Engineer: A proline sits at the heart of this site, in a loop leading into a strand with helices nearby. The target is a bacterial endonuclease, and the binder is a nanobody.

The target sequence is MYLYIVQSQKDFSFYIGTTERLMERLKEHNKGLSTFTRTKRPWILVYCEWYRSKTDCLKRERQLKKHKMGWRKIKERIKNSIMRG

The starting nanobody is QVKLQESGGGLVQPGESLTLSCAVSVRISSLQIMGWYRQAPGKQREMVASILYDGSTFYLDSVKGRFTVSRDNTKNTVKLQMNSLKPEDTAIYYCNAALRERRRLEFYWGQGTQVTVSS

Structure prediction before any mutation:
């Protein structure tokens, strides 16, 4: 299972999610099939982590959404892969 | 090094048209996304138009129907056709691309080209 982070190229905001099918999920976002991401298209994949355990992946997602320091450290590591508004 | 070079900017009157071109130093088929951004004095940079690897296009609401983004894989260029230009379109226009290079995604910016629509 993938934990993934996509960035809107419209307003440079980020979305954190999980999926078994990373490339199909990205296509779904850009086709407007998710109400929450439709208005901020297009999206690009800027980061992912793969977990063998679904439980471990979901725990990681909760940690990143709850503890902003973890996300801030990821942003610094990938600064050349994200747009600054 | 990937290089992006814009051309086609200038001074025009309201209602006139311009075509911006962005020459890319690598195969355009390696692009995940290419786009045009603009920045007017005192404003944040905003996406004007973008084109994904699959040919899908996206536009800023205020330019829909007036601007058209396209790419030419044989000439390694991305173009922005700007019709019915208005004074509020005055800005520096930047070409941007996201390229896969050695298994990482990186963004590259052009130098920018000035578009001025007289008021």
């Amino acid at each position: 299972m993938y934990l993934y982070i996509v960035q809107s190229q419209k307003d440079f905001s980020f979305y954190i999610g999980t999926t078994e099918r990373l490339m199909e999920r990205l296509k779904e976002h850009n086709k407007g099939l998710s109400t929450f991401t439709r208005t901020k298209r297009p999206w690009i994949l800027v980061y992912c982590e793969w977990y063998r355990s679904k439980t471990d992946c979901l725990k990681r997602e909760r940690q990143l959404k709850k503890h902003k320091m973890g996300w801030r450290k990821i942003k610094e590591r990938i600064k050349n892969s994200i747009m600054r508004g | 090094q990937v290089k992006l070079q814009e051309s086609g900017g200038g001074l025009v009157q309201p209602g006139e048209s311009l075509t911006l071109s962005c020459a890319v130093s690598v195969r355009i088929s390696s692009l995940q996304i290419m786009g045009w951004y603009r920045q007017a004095p005192g404003k944040q940079r905003e996406m004007v138009a973008s084109i994904l690897y699959d040919g899908s296009t996206f536009y800023l609401d205020s330019v829909k129907g007036r601007f058209t983004v396209s790419r030419d894989n044989t000439k390694n260029t991305v173009k922005l056709q700007m019709n019915s230009l208005k004074p509020e379109d005055t800005a520096i226009y930047y070409c941007n691309a996201a390229l896969r290079e050695r298994r990482r995604l990186e963004f590259y910016w052009g130098q920018g080209t000035q578009v001025t629509v007289s008021s």

Numbering runs sequentially along each chain, without an antibody scheme. Where do we begin?

Analyst: That proline is the target's P42. The binder's I33, M47 and F58 gather around it, while CDR3 reaches the target's S81 and M83. All structures and binding outcomes here are computational estimates, and none has been measured. Each variant is compared with the baseline, the best design so far.

Engineer: What does L52F do in the binder's CDR2?

Analyst: It ranks lower, so the baseline stays. Leucine rests against the target's N30, whereas the phenylalanine variant has no reliable pose. The larger ring may be hard to accommodate among these neighbors.

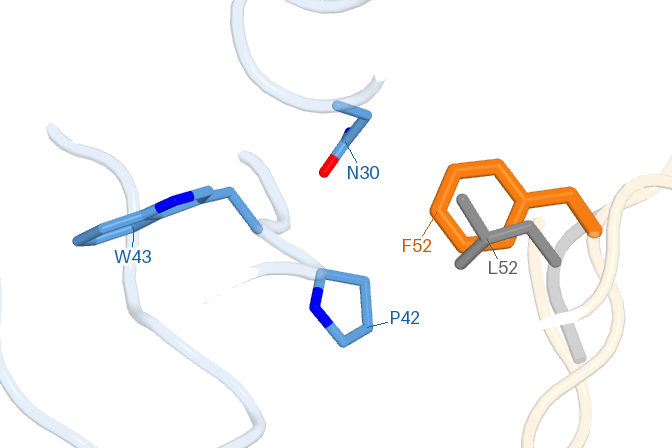
L52F is shown near target N30, P42 and W43, with the old side chain gray, the new one orange and target residues blue. In every panel, a dashed line is a polar contact in that particular model; some don't hold up in repeat predictions, and the text doesn't count them.

Engineer: And F58H, also in CDR2?

Analyst: Computed binding goes down. Phenylalanine lies against the target's R41 and P42, and with histidine the pose becomes uncertain. A smaller, more polar ring may cover the proline less well, so F58 stays.

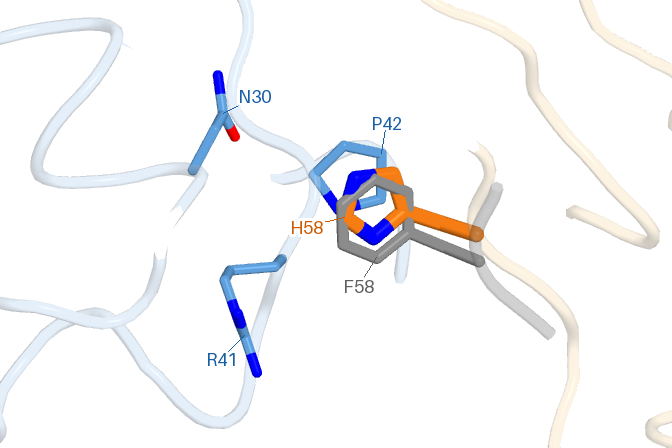
F58H is shown with target N30, R41 and P42.

Engineer: How about F58G with N96G in CDR3?

Analyst: The calculation strongly disfavors the pair, and the baseline holds. Glycines remove both the ring against target R41 and P42 and a side chain grazing target M83, and no dependable pose remains. Lost packing and added flexibility could both contribute.

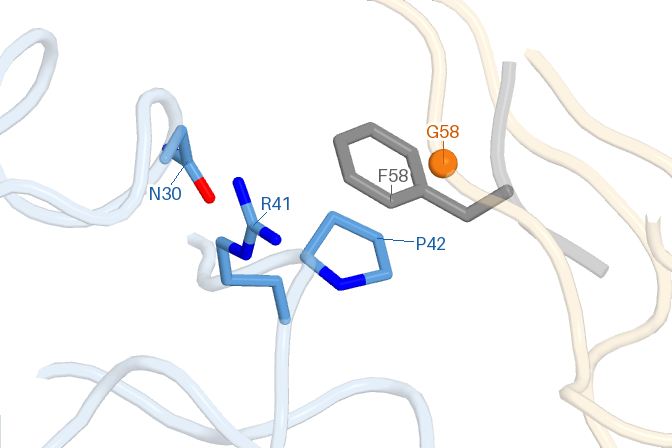
F58G is shown beside target N30, R41 and P42.

Engineer: What about Q32Y and I33Y in CDR1?

Analyst: This variant ranks higher and becomes the baseline. Q32 has no lasting contact, but Y32 settles against the target's I44. Y33 keeps the isoleucine's partners, target Q9, P42 and I44. More aromatic surface over a hydrophobic strand residue plausibly helps, though neither substitution is tested alone.

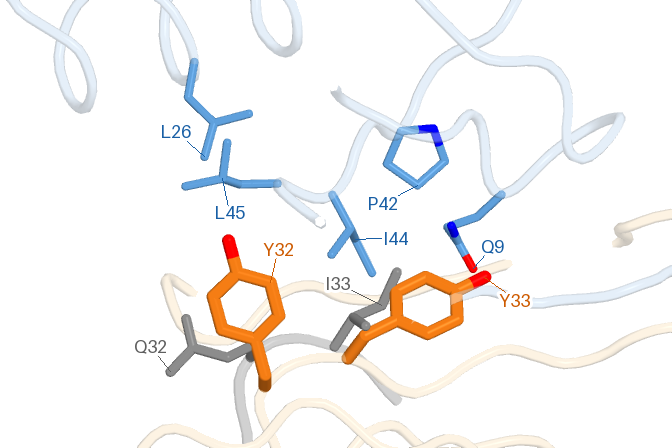
Q32Y and I33Y are shown with target Q9, L26, P42, I44 and L45.

Engineer: What happens with Y33K and L52F, plus L105W and F107E in CDR3?

Analyst: Computed binding falls sharply, and none is kept. In the baseline, Y33 and F107 both cover target I44, L52 meets target N30 and P42, and the backbone of L105 hydrogen-bonds to target S81. The variant cannot be placed reliably. Putting charges on a largely nonpolar patch may be costly, but the four effects cannot be separated.

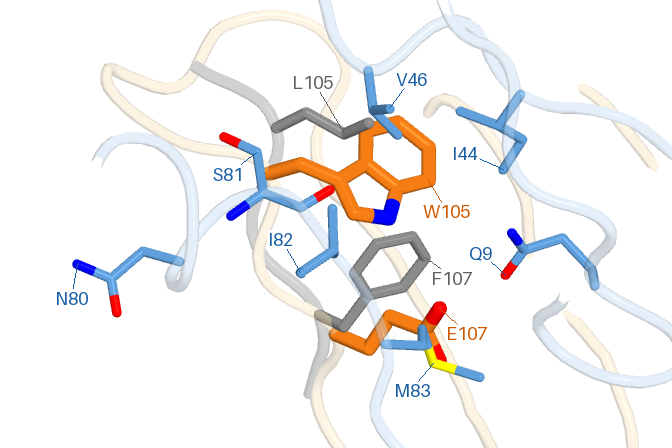
L105W and F107E are overlaid on the earlier design's pose, near target I44, S81 and M83.

Engineer: And Y32R, L52K, L105E and E106R together?

Analyst: They rank far lower, leaving the baseline in place. Charges replace the tyrosine on target I44, the leucine by target P42 and the leucine by target S81, while the charge beside target N80 reverses. The pose is unresolved, perhaps because burying charged groups means stripping away their water.

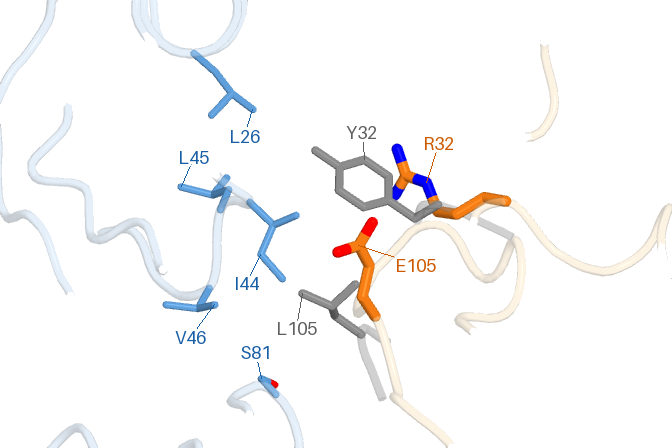
Y32R and L105E are shown with target L26, I44, L45, V46 and S81.

Engineer: How do Y33G and F107I fare?

Analyst: The pair is computed to be unfavorable and is dropped. G33 gives up the tyrosine's contacts with target Q9, P42 and I44. I107 retains target S81 and M83 and adds a backbone hydrogen bond with N80, but leaves Q9, I44 and I82. Binder Y32 gains hydrogen bonds to target N30 and the W43 backbone, while binder F58 loses N30. The new bonds apparently do not repay the lost packing.

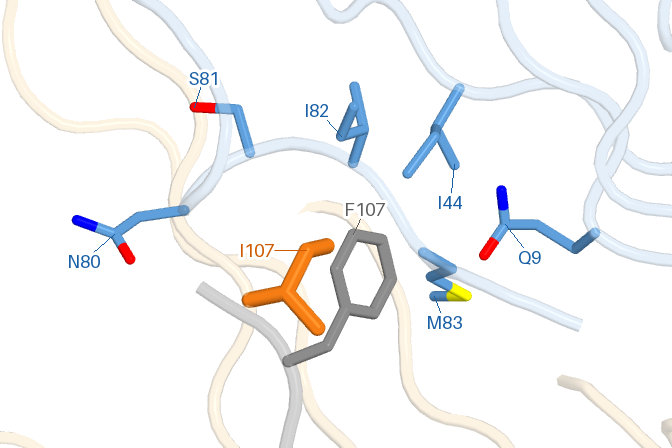
F107I is shown among target Q9, I44, N80, S81, I82 and M83.

Engineer: What about Y32W with S50Y in CDR2?

Analyst: Computed binding drops a long way, so both are discarded. Y32 lies on target I44, and the small S50 only brushes target P42. With both enlarged, no trustworthy pose emerges. Crowding at either position is a possible cause.

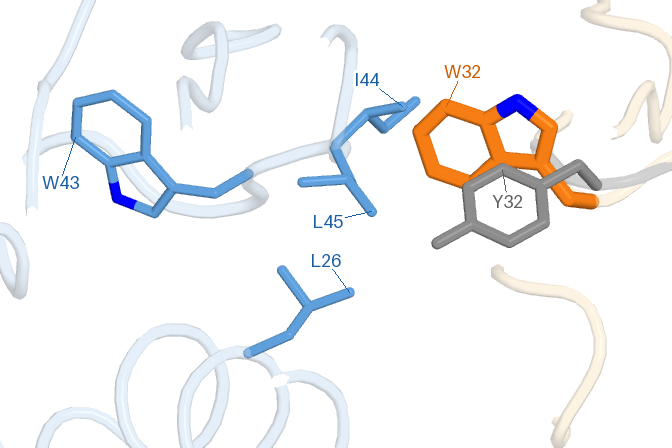
Y32W is overlaid on the earlier design's pose, beside target L26, W43, I44 and L45.

Engineer: And F58L with L105Y?

Analyst: That variant ranks far below the baseline, which stays. F58 here spans target N30, R41 and P42, and L105 bonds to target S81 through its backbone. The variant's placement is uncertain. Leucine may be a poor stand-in for the flat ring, or tyrosine may be too bulky near the strand.

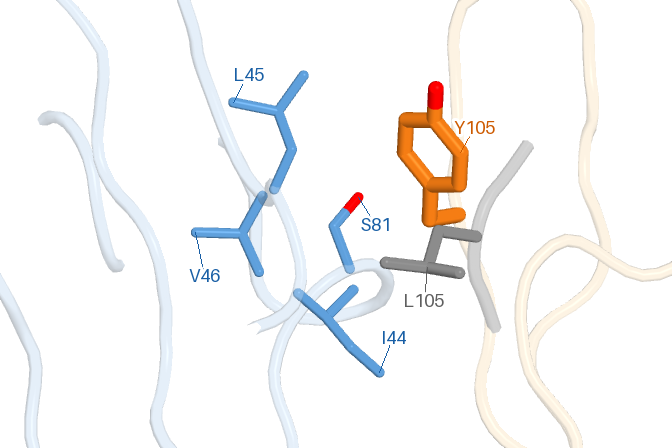
L105Y is shown with target I44, L45, V46 and S81.

Engineer: What do E106D and F107H do?

Analyst: Computed binding is essentially unchanged, and the baseline remains. D106 touches target N80 just as glutamate does. H107 keeps target I82 and M83, loses I44 and S81, and hydrogen-bonds to Q9, while binder F58 slips off target N30. A polar gain may offset some lost packing.

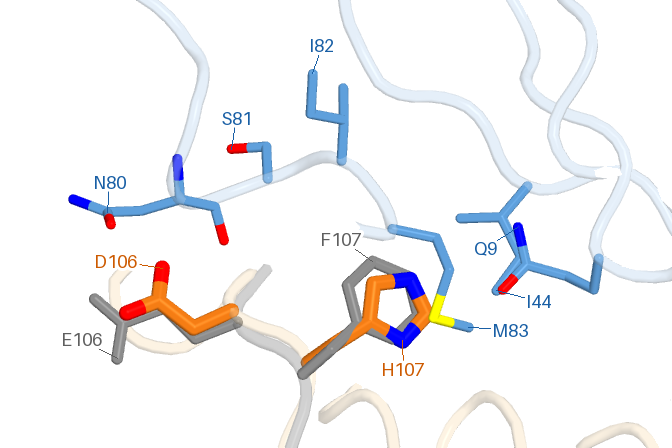
E106D and F107H are shown with target Q9, I44, N80, S81, I82 and M83.

Engineer: And R103G alone, in CDR3?

Analyst: It ranks about level, so arginine stays. Neither residue makes a persistent target contact, which fits the indifference. The backbone bond from binder L105 to target S81 disappears without an evident penalty.

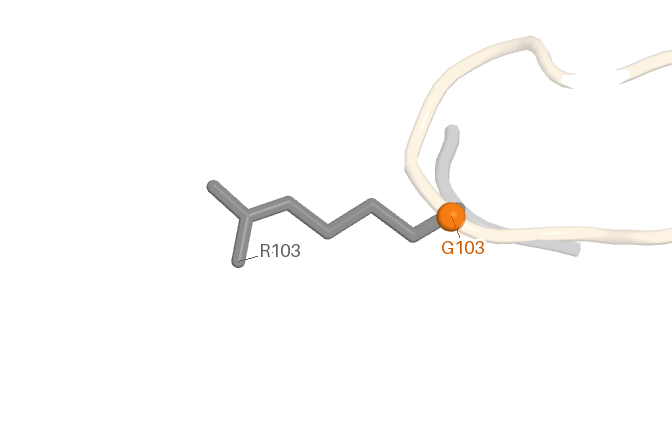
R103G is shown with no target residue close enough to be drawn.

Engineer: How about F58P with E106R?

Analyst: The calculation heavily disfavors them, and neither is carried forward. The ring against target N30, R41 and P42 goes, as does the glutamate beside target N80, and the pose is undetermined. Proline could distort the binder's backbone, though the charge reversal may also matter.

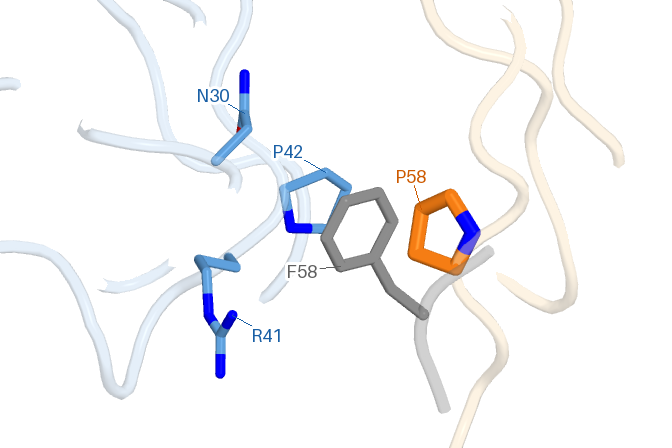
F58P is shown near target N30, R41 and P42.

Engineer: What does L52F do on the present baseline?

Analyst: Computed binding goes up, and this becomes the baseline. Leucine contacts target N30 and P42, whereas phenylalanine lies across P42 and I44, a more hydrophobic pairing. Binder F107 loses target M83. The same substitution ranks lower in the starting design, which differs only at 32 and 33, so those tyrosines presumably create a setting that suits the ring.

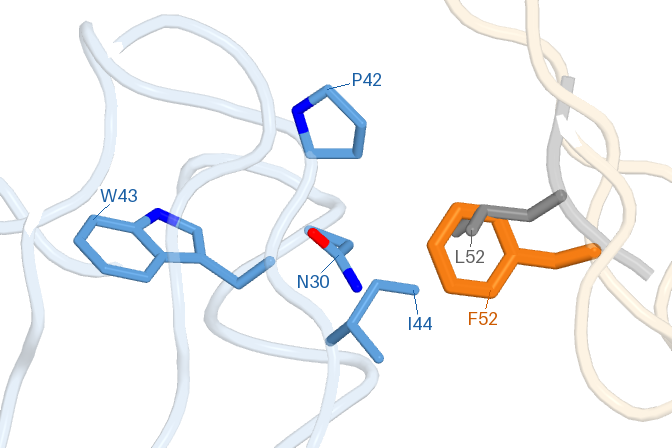
L52F is shown with target N30, P42, W43 and I44.

Engineer: What about S56E in CDR2, with R100I, L105T and F107H in CDR3?

Analyst: The set is computed to be favorable, and all four enter the baseline. Neither S56 nor R100 has a stable contact, but E56 skims target N30 and K31, and I100 nestles against target M23 and L45. T105 swaps leucine's packing on target L45 for a hydrogen bond to its backbone, keeping the bond to S81. H107 holds target I44 and S81 and reaches M83, giving up I82 and a backbone bond with N80.

Elsewhere, binder Y32 gains packing and a hydrogen bond at target L45, binder R103 pairs backbone to backbone with target C48, and binder E106 loosens from target N80. Fuller engagement of the strand may explain the gain, but no single substitution can claim it.

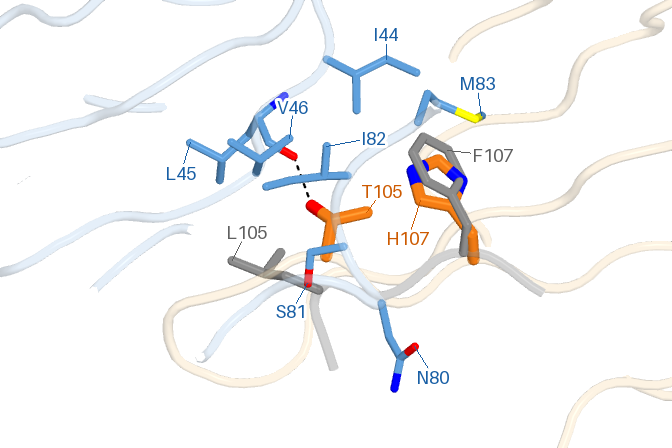
L105T and F107H are shown with target I44, L45, V46, N80, S81, I82 and M83.

Engineer: And F58W, N96V, T105H and E106Y?

Analyst: They rank much lower and are set aside. In the baseline, F58 covers target N30, R41 and P42, N96 meets target M83, T105 bonds to target L45 and S81, and E106 just reaches target N80. The variant has no settled pose. Larger rings might crowd the interface, but the contacts identify no culprit.

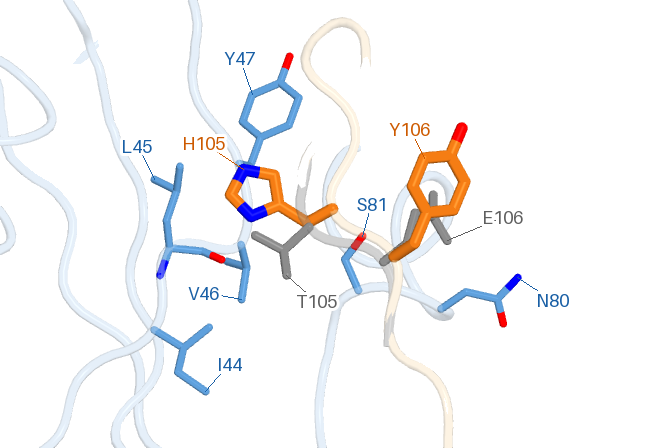
T105H and E106Y are overlaid on the earlier design's pose, near target L45, V46, N80 and S81.

Engineer: What does T105A do by itself?

Analyst: Computed binding goes down, so threonine stays. Alanine preserves the backbone bond to target S81 but loses the hydrogen bond to the target's L45 backbone. This suggests that threonine's hydroxyl contributes by satisfying a polar group on the strand.

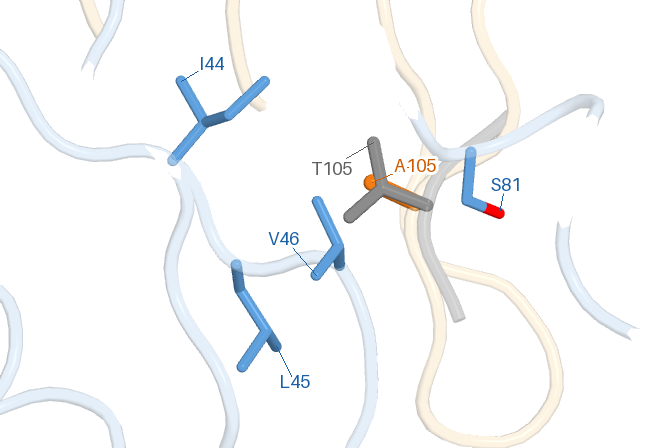
T105A is shown with target I44, L45, V46 and S81.

Engineer: How about F52L, R102L, R104F and T105Q?

Analyst: The calculation disfavors them by a wide margin, and the baseline stands. Residue 52 retreats from target P42 and I44 to N30, and L102 loses arginine's faint touch on target C48. F104 gives up arginine's hydrogen bond to the target's R77 backbone and its contact with I78. Q105 loses both of threonine's hydrogen bonds and only grazes target S81. Binder Y32 leaves target L45, and binder Y53 leaves target M23. A new salt bridge from binder E56 to target R41 seems too little to compensate.

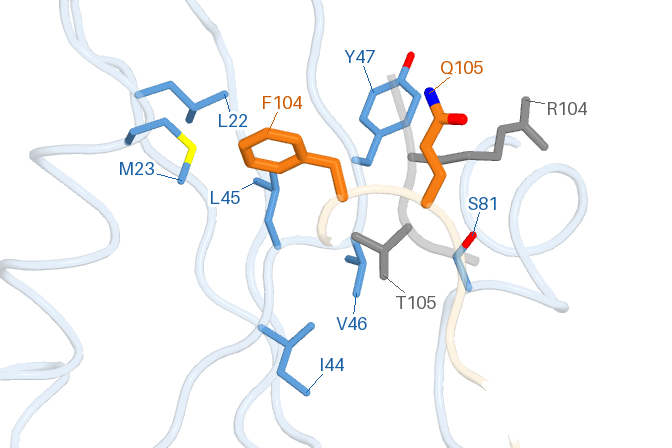
R104F and T105Q are shown with target M23, I44, L45, V46 and S81.

Engineer: Which design comes out best overall?

Analyst: The one carrying Q32Y, I33Y, L52F, S56E, R100I, L105T and F107H. It ranks far higher than the start, with a confidently predicted interface.

Its sequence is QVKLQESGGGLVQPGESLTLSCAVSVRISSLYYMGWYRQAPGKQREMVASIFYDGETFYLDSVKGRFTVSRDNTKNTVKLQMNSLKPEDTAIYYCNAALIERRRTEHYWGQGTQVTVSS

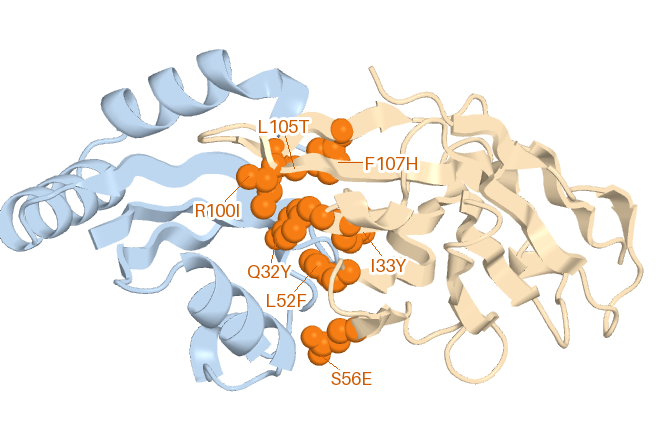
The final complex is shown with the target pale blue, the binder pale orange and side chains that differ from the start as orange spheres.

Engineer: So what does this target want from a binder?

Analyst: The predictions favor aromatic cover over target P42 and I44, supplied by binder Y32, Y33, F52 and F58, with F52 helping only once the tyrosines are present. They favor a small hydrogen-bonding side chain at binder 105, facing the target's L45 backbone. The best design also sets nonpolar I100 against target M23 and L45, and H107 against I44, S81 and M83. Around these, binder D54 forms a salt bridge with target K27, R104 bonds to the target's R77 backbone, and framework Y37, M47 and W109 cover target Q9, P42 and M83.

The calculation disfavors every variant that replaces F58. It also disfavors those that put charges on the hydrophobic patch, strip residue 33 to glycine or place a large ring at 105, although those warnings come from combined substitutions.